Designing a minibinder for LSm8

The site on U6 snRNA-associated Sm-like protein LSm8 poses a mixed chemical problem. A strand edge offers backbone groups that need hydrogen-bond partners, while the hydrophobic side chains around it and along a neighboring loop need cover from water.

Target sequence: MSQLQSYVGKKILAVTNDGRILVGILCGLDQTTNIIMQNCQERIFSEDEGVEVVDLGLYLIRGDNIAIIGLLDEKEDAELDLENIQAAPLLALKH

Starting binder: MSEISEEAIIEALARILYATGVKEVVVINKEIIRELKEQLEKEPGSEAKRDYKRALKMILKAAQ

The structures and binding effects here are all computed, and none is measured. Every edit is made to the binder, in the best design so far, called the baseline. Edits come in pairs, so neither partner alone can be assigned the outcome.

Binder L13, in the first helix, packs against target V15 and I68. Binder loop residue N29 hydrogen-bonds to target N17 and pairs with the A67 backbone. Do L13->V and N29->S reduce affinity?

Prediction: Yes, they reduce it. No reliable pose emerges. Both side chains are shorter and may no longer reach their partners.

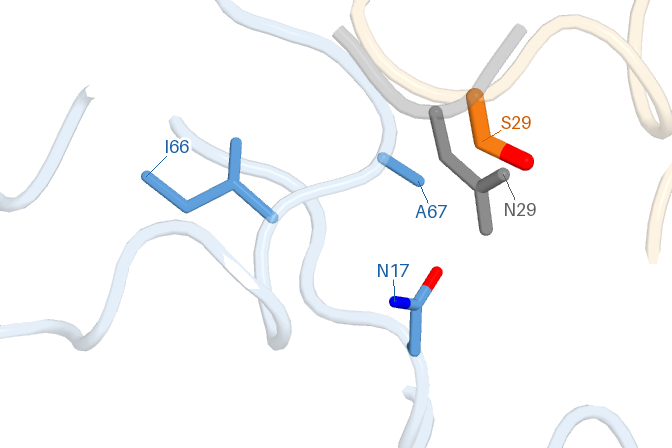
N29->S beside target N17, I66 and A67, with the old side chain gray, the new one orange and the target blue. These views use one predicted model apiece and draw its polar contacts as dashes; the discussion ignores those that don't recur across predictions.

Binder A12, in the first helix, grazes target A88, L90 and L93. Loop residue I28 packs against target T33, I66 and A67. Do A12->S and I28->V raise, lower or preserve binding?

Prediction: They roughly preserve it, and the baseline stays. S12 hydrogen-bonds to the target's A88 backbone, while V28 keeps its backbone bond but packs only against I66. Gain and loss may cancel.

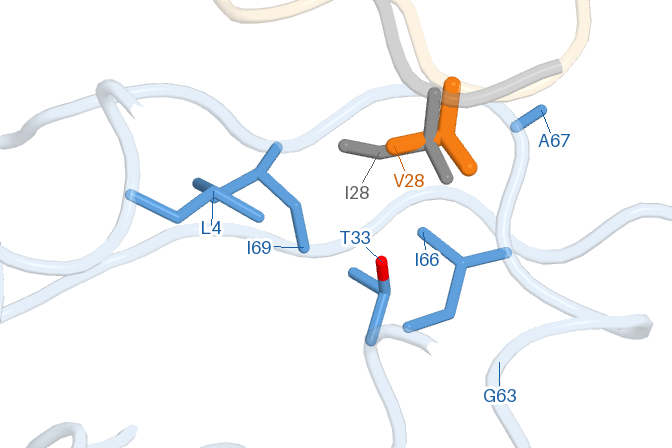
I28->V among target T33, I66, A67 and I69.

Binder M1 brushes target H95, and I28 lies against target T33, I66 and A67. Can the M1->V, I28->R variant out-bind the baseline?

Prediction: No, it falls short, and its placement is uncertain. A long, charged arginine probably suits this largely nonpolar patch poorly.

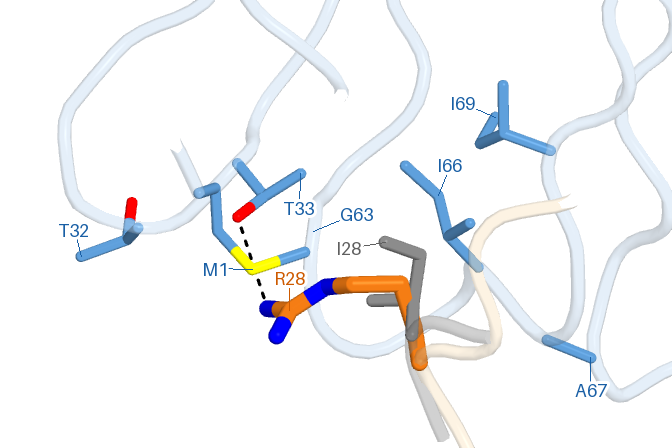
I28->R near target T33, I66, A67 and I69.

Binder A12 lightly touches the target's A88 to L93 loop, and N29 hydrogen-bonds to target N17. Should A12->V and N29->L go into affinity maturation?

Prediction: No; they seem to undermine binding severely, leaving no dependable pose. Leucine cannot make asparagine's side-chain hydrogen bond, and branched valine may crowd the loop.

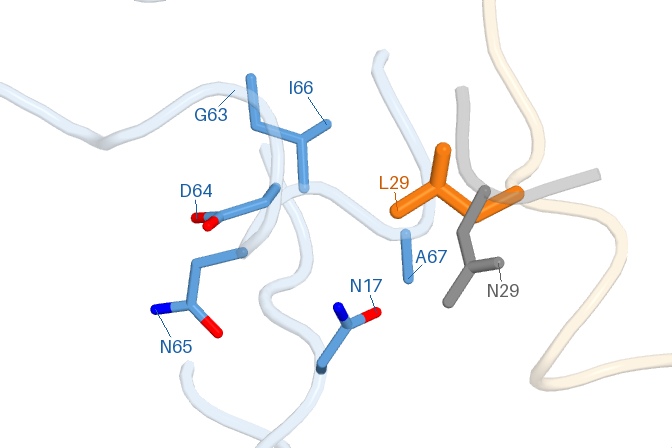
N29->L near target N17, I66 and A67.

Binder K42, in the second helix, has no lasting target contact, while I59, in the third, packs against target I68. Which binds more strongly, the K42->Q, I59->Y variant or the baseline?

Prediction: The baseline does. The variant cannot be placed with confidence, perhaps because tyrosine is too bulky beside I68.

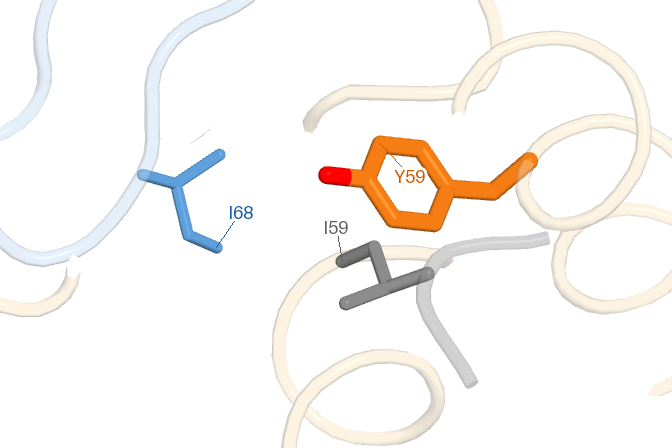
I59->Y beside target I68, with the variant overlaid on the earlier pose.

Binder L13 covers target V15 and I68. Strand residue E24 hydrogen-bonds to target Q3 and Y7 and pairs with the L71 backbone. Do L13->H and E24->G reduce affinity?

Prediction: Yes, they reduce it, and the pose is unresolved. Histidine brings polarity to a greasy surface, while glycine removes the side-chain bonds and may loosen the strand.

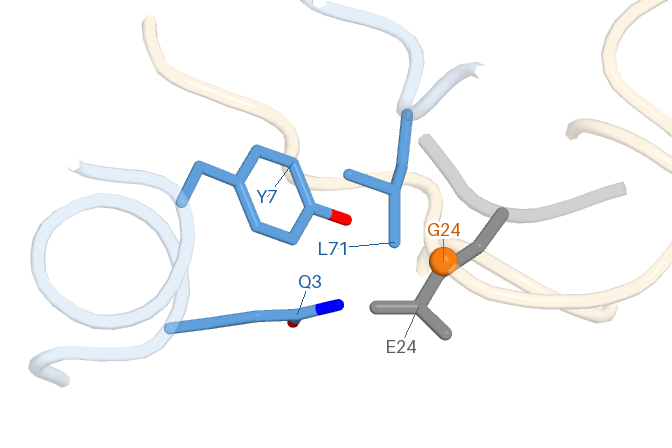
E24->G near target Q3, Y7 and L71.

Neither binder E6, in the first helix, nor D51, in a loop, makes steady target contact. Do E6->A and D51->P raise, lower or preserve binding?

Prediction: They raise it, and both enter the baseline. Neither new residue holds a target contact, although binder T20 gains target F45 and binder I32 gains L93 and K94. Direct contacts do not explain the result; alanine may steady the helix, or proline the loop.

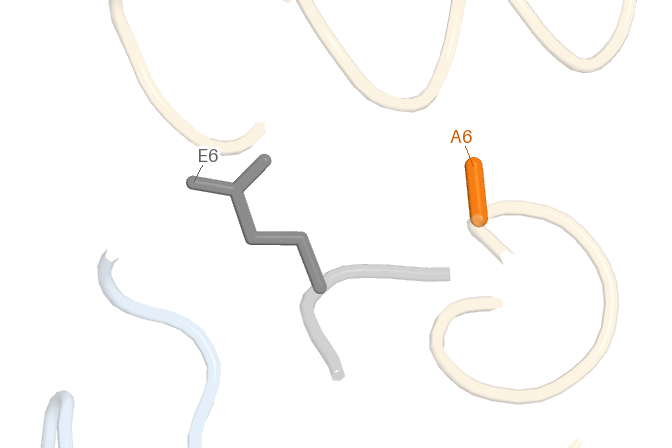
E6->A with the two binders superimposed and no target residue close enough to draw.

Binder loop residue V22 nestles against target L13, G70 and L72, and E24 bonds to target Q3 and Y7. Can the V22->S, E24->R variant out-bind the baseline?

Prediction: No, it falls far short, with no trustworthy pose. Serine offers little hydrophobic cover, and arginine cannot accept hydrogen bonds as glutamate does.

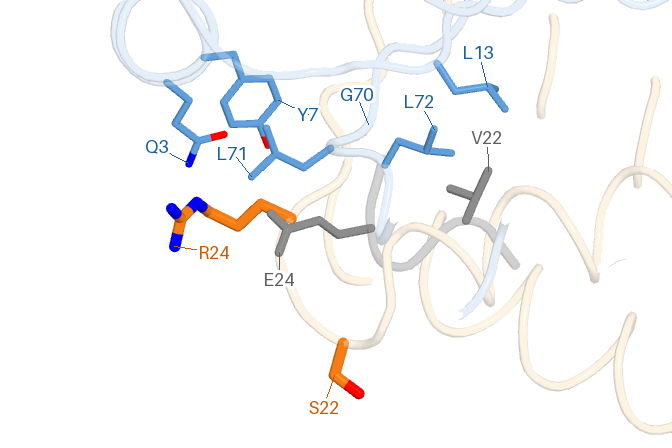
V22->S and E24->R amid target Q3, Y7, L13, L71 and L72.

In the first helix, binder A12 skims target A88, P89 and L90, and T20 packs against target L13 and F45. Should A12->S and T20->S go into affinity maturation?

Prediction: Yes; they seem to boost binding, and both are carried forward. S12 hydrogen-bonds to the target's A88 backbone, while S20 makes only glancing contacts. The bond may help anchor the target loop, though the same serine only tied when paired with I28->V.

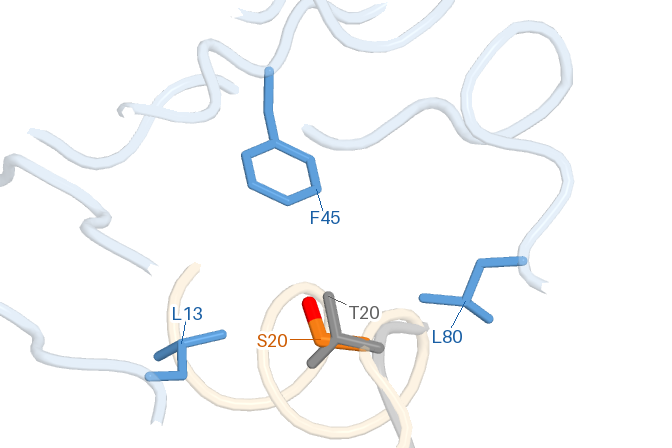
T20->S near target L13, F45 and L80.

Binder E24 bonds to target Q3 and Y7, and I28 now packs against target T33, I66 and I69. Which binds more strongly, the E24->W, I28->Q variant or the baseline?

Prediction: The baseline does. Both positions keep their backbone bonds, but W24 loses Q3 and Y7, and Q28 packs only against I66. Strand pairing apparently cannot make up for mismatched side chains.

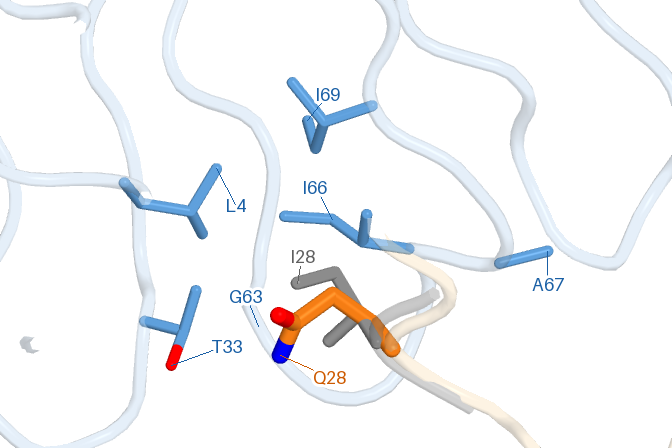
I28->Q among target T33, I66, A67 and I69.

On the binder's strand, K23 forms a salt bridge with target E76, and V26 packs against target Q3 and Y7. Do K23->M and V26->L reduce affinity?

Prediction: Yes, they reduce it. M23 spreads over target L71 to D73, and L26 reaches L4 and I69 to L71. However, the salt bridge disappears, as does binder E24's bond to Q3. The added packing probably fails to repay these polar losses.

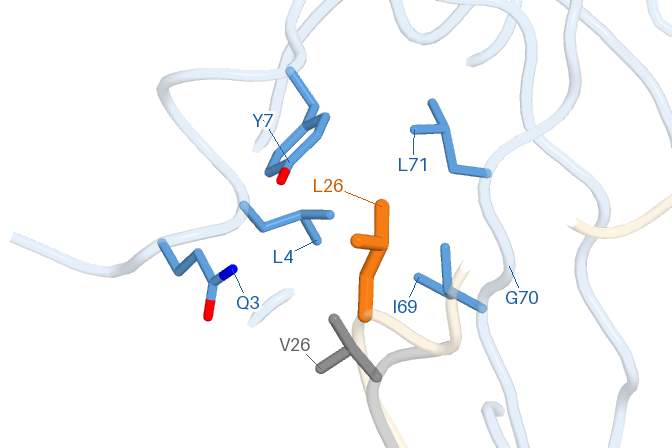
V26->L near target Q3, L4, Y7 and I69.

Binder L13 rests on target V15, I68 and L90, and K23 pairs with target E76. Do L13->N and K23->I raise, lower or preserve binding?

Prediction: They lower it sharply. N13 loses V15, and I23 packs against L71 with no salt bridge. The likely cost is a polar amide on a hydrophobic patch, combined with a missing charge partner for E76.

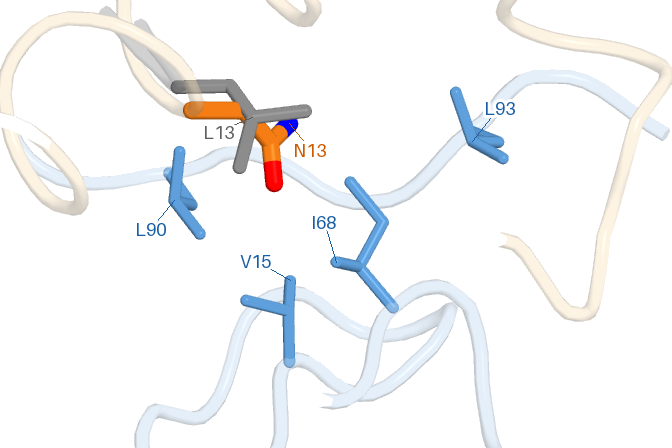
L13->N near target V15, I68 and L90.

Binder E24 bonds to target Q3 and Y7, and its strand neighbor V25 packs against target I68. Can the E24->L, V25->W variant out-bind the baseline?

Prediction: No, it falls well short. L24 keeps only its backbone bond. W25 still meets I68, but binder I33 loses that contact and K23 loses its backbone bond to target L71. The large ring may disturb the strand's fit.

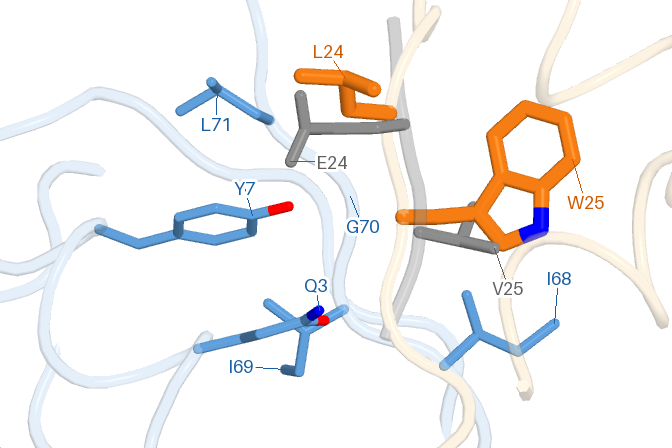
E24->L and V25->W near target Q3, Y7, I68 and L71.

Binder L17, in the first helix, grazes target L13 and V15, while V26 lies against target Q3 and Y7. Should L17->E and V26->M go into affinity maturation?

Prediction: No; they seem to undermine binding greatly. E17 has no steady contact, M26 adds target L4, and the pose shifts. Binder S12 loses its bond to A88, and binder L13 leaves V15 and L90. A charge beside the hydrophobic face may displace the helix.

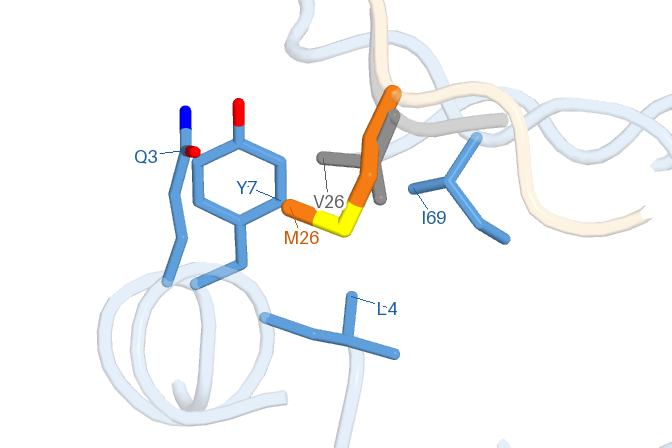
V26->M near target Q3, L4, Y7 and I69.

Binder S5, in the first helix, has no steady target contact, and I28 packs against target T33, I66 and I69. Which binds more strongly, the S5->E, I28->V variant or the baseline?

Prediction: The variant appears stronger and becomes the baseline. V28 keeps all three partners, and E5 brushes target H95. Binder I9 replaces I4 against target L91, and S12 adds a bond to the L90 backbone. The helix may sit better against the loop; since V28 earlier featured in a tie, context seems to matter.

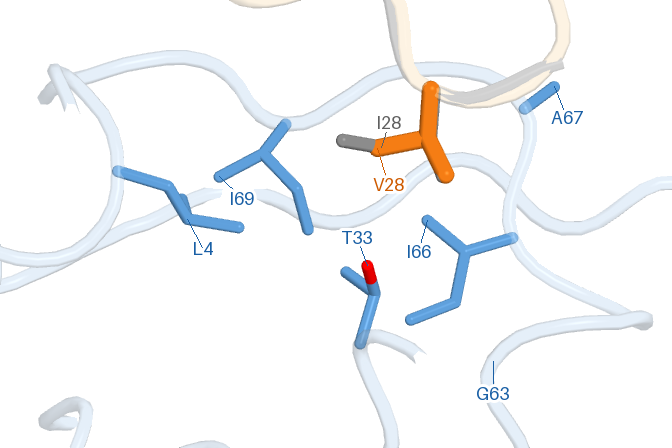
I28->V beside target T33, I66, A67 and I69.

Binder S12 hydrogen-bonds to the backbone of target A88 and L90, and I33, in the second helix, packs against target I68. Do S12->W and I33->V reduce affinity?

Prediction: Yes, they reduce it greatly. W12 reaches target I21 and F45 and still bonds to A88, but loses the L90 bond. V33 slips out of contact, and binder I9 leaves target L91. Tryptophan may wedge the loop aside while valine leaves I68 less covered.

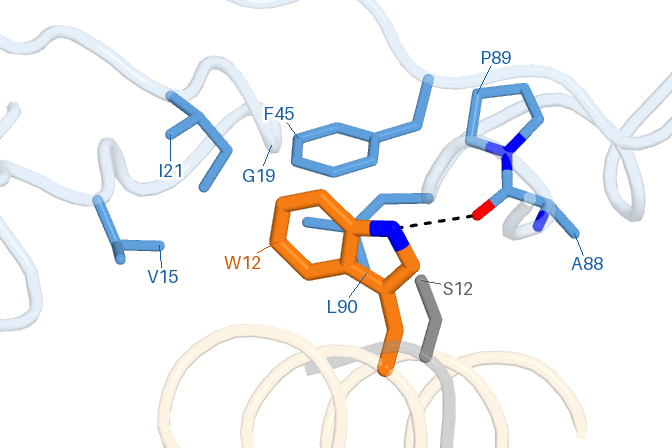
S12->W among target I21, F45, A88 and L90.

Binder S12 bonds to target A88 and L90, and V25 touches target I68. Do S12->A and V25->I raise, lower or preserve binding?

Prediction: They lower it. A12 packs against L90 but makes neither hydrogen bond. I25 retains I68, while binder I59 loses it and R15 leaves target A87. The missing hydroxyl probably matters, and isoleucine may add crowding.

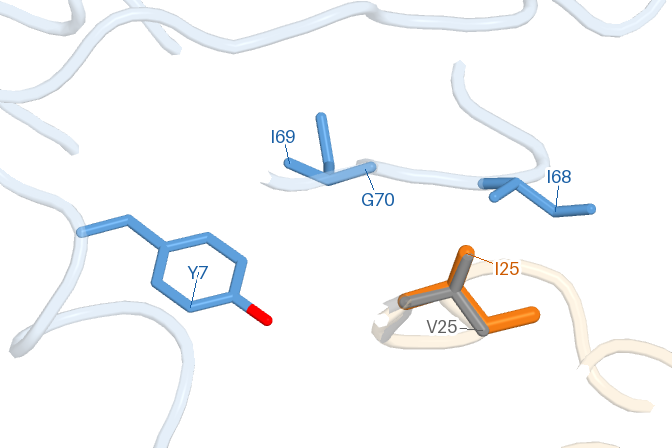
V25->I near target Y7, I68, I69 and G70.

The best design overall carries S5->E, E6->A, A12->S, T20->S, I28->V and D51->P. It has a confidently modelled interface and is predicted to bind far better than the start.

Final binder: MSEIEAEAIIESLARILYASGVKEVVVVNKEIIRELKEQLEKEPGSEAKRPYKRALKMILKAAQ

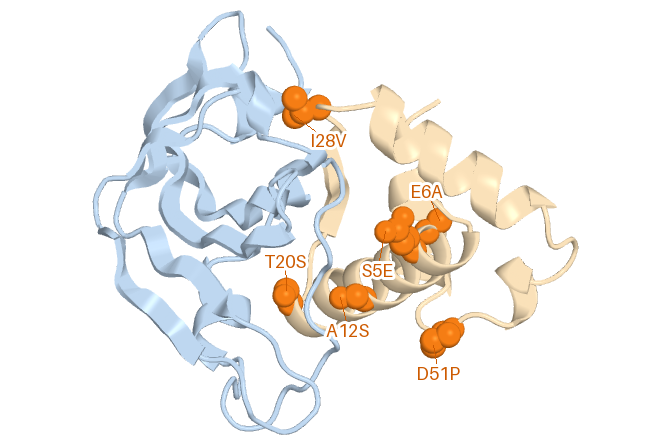
The final complex, with the target pale blue, the binder pale orange and side chains that differ from the start as orange spheres.

The predictions favor a binder that pairs its backbone with target A67, I69 and L71 and keeps specific polar partners along that edge: K23 for target E76, E24 for Q3 and Y7, and N29 for N17. They favor compact valines at binder positions 22, 25 and 26, valine or isoleucine at 28, leucine at 13 over target V15, and isoleucines at 33 and 59 against target I68. Along the first helix, I16 covers target I21 and F45, I9 meets L91 and L93, and a small serine at 12 bonds to the target loop's backbone.

With the caution that every edit had a partner, the predictions argue against bulky aromatics at binder positions 12, 24, 25 and 59, polar or charged groups at 13, 17, 22 and 28, and trading hydrogen bonds or the salt bridge for extra hydrophobic packing.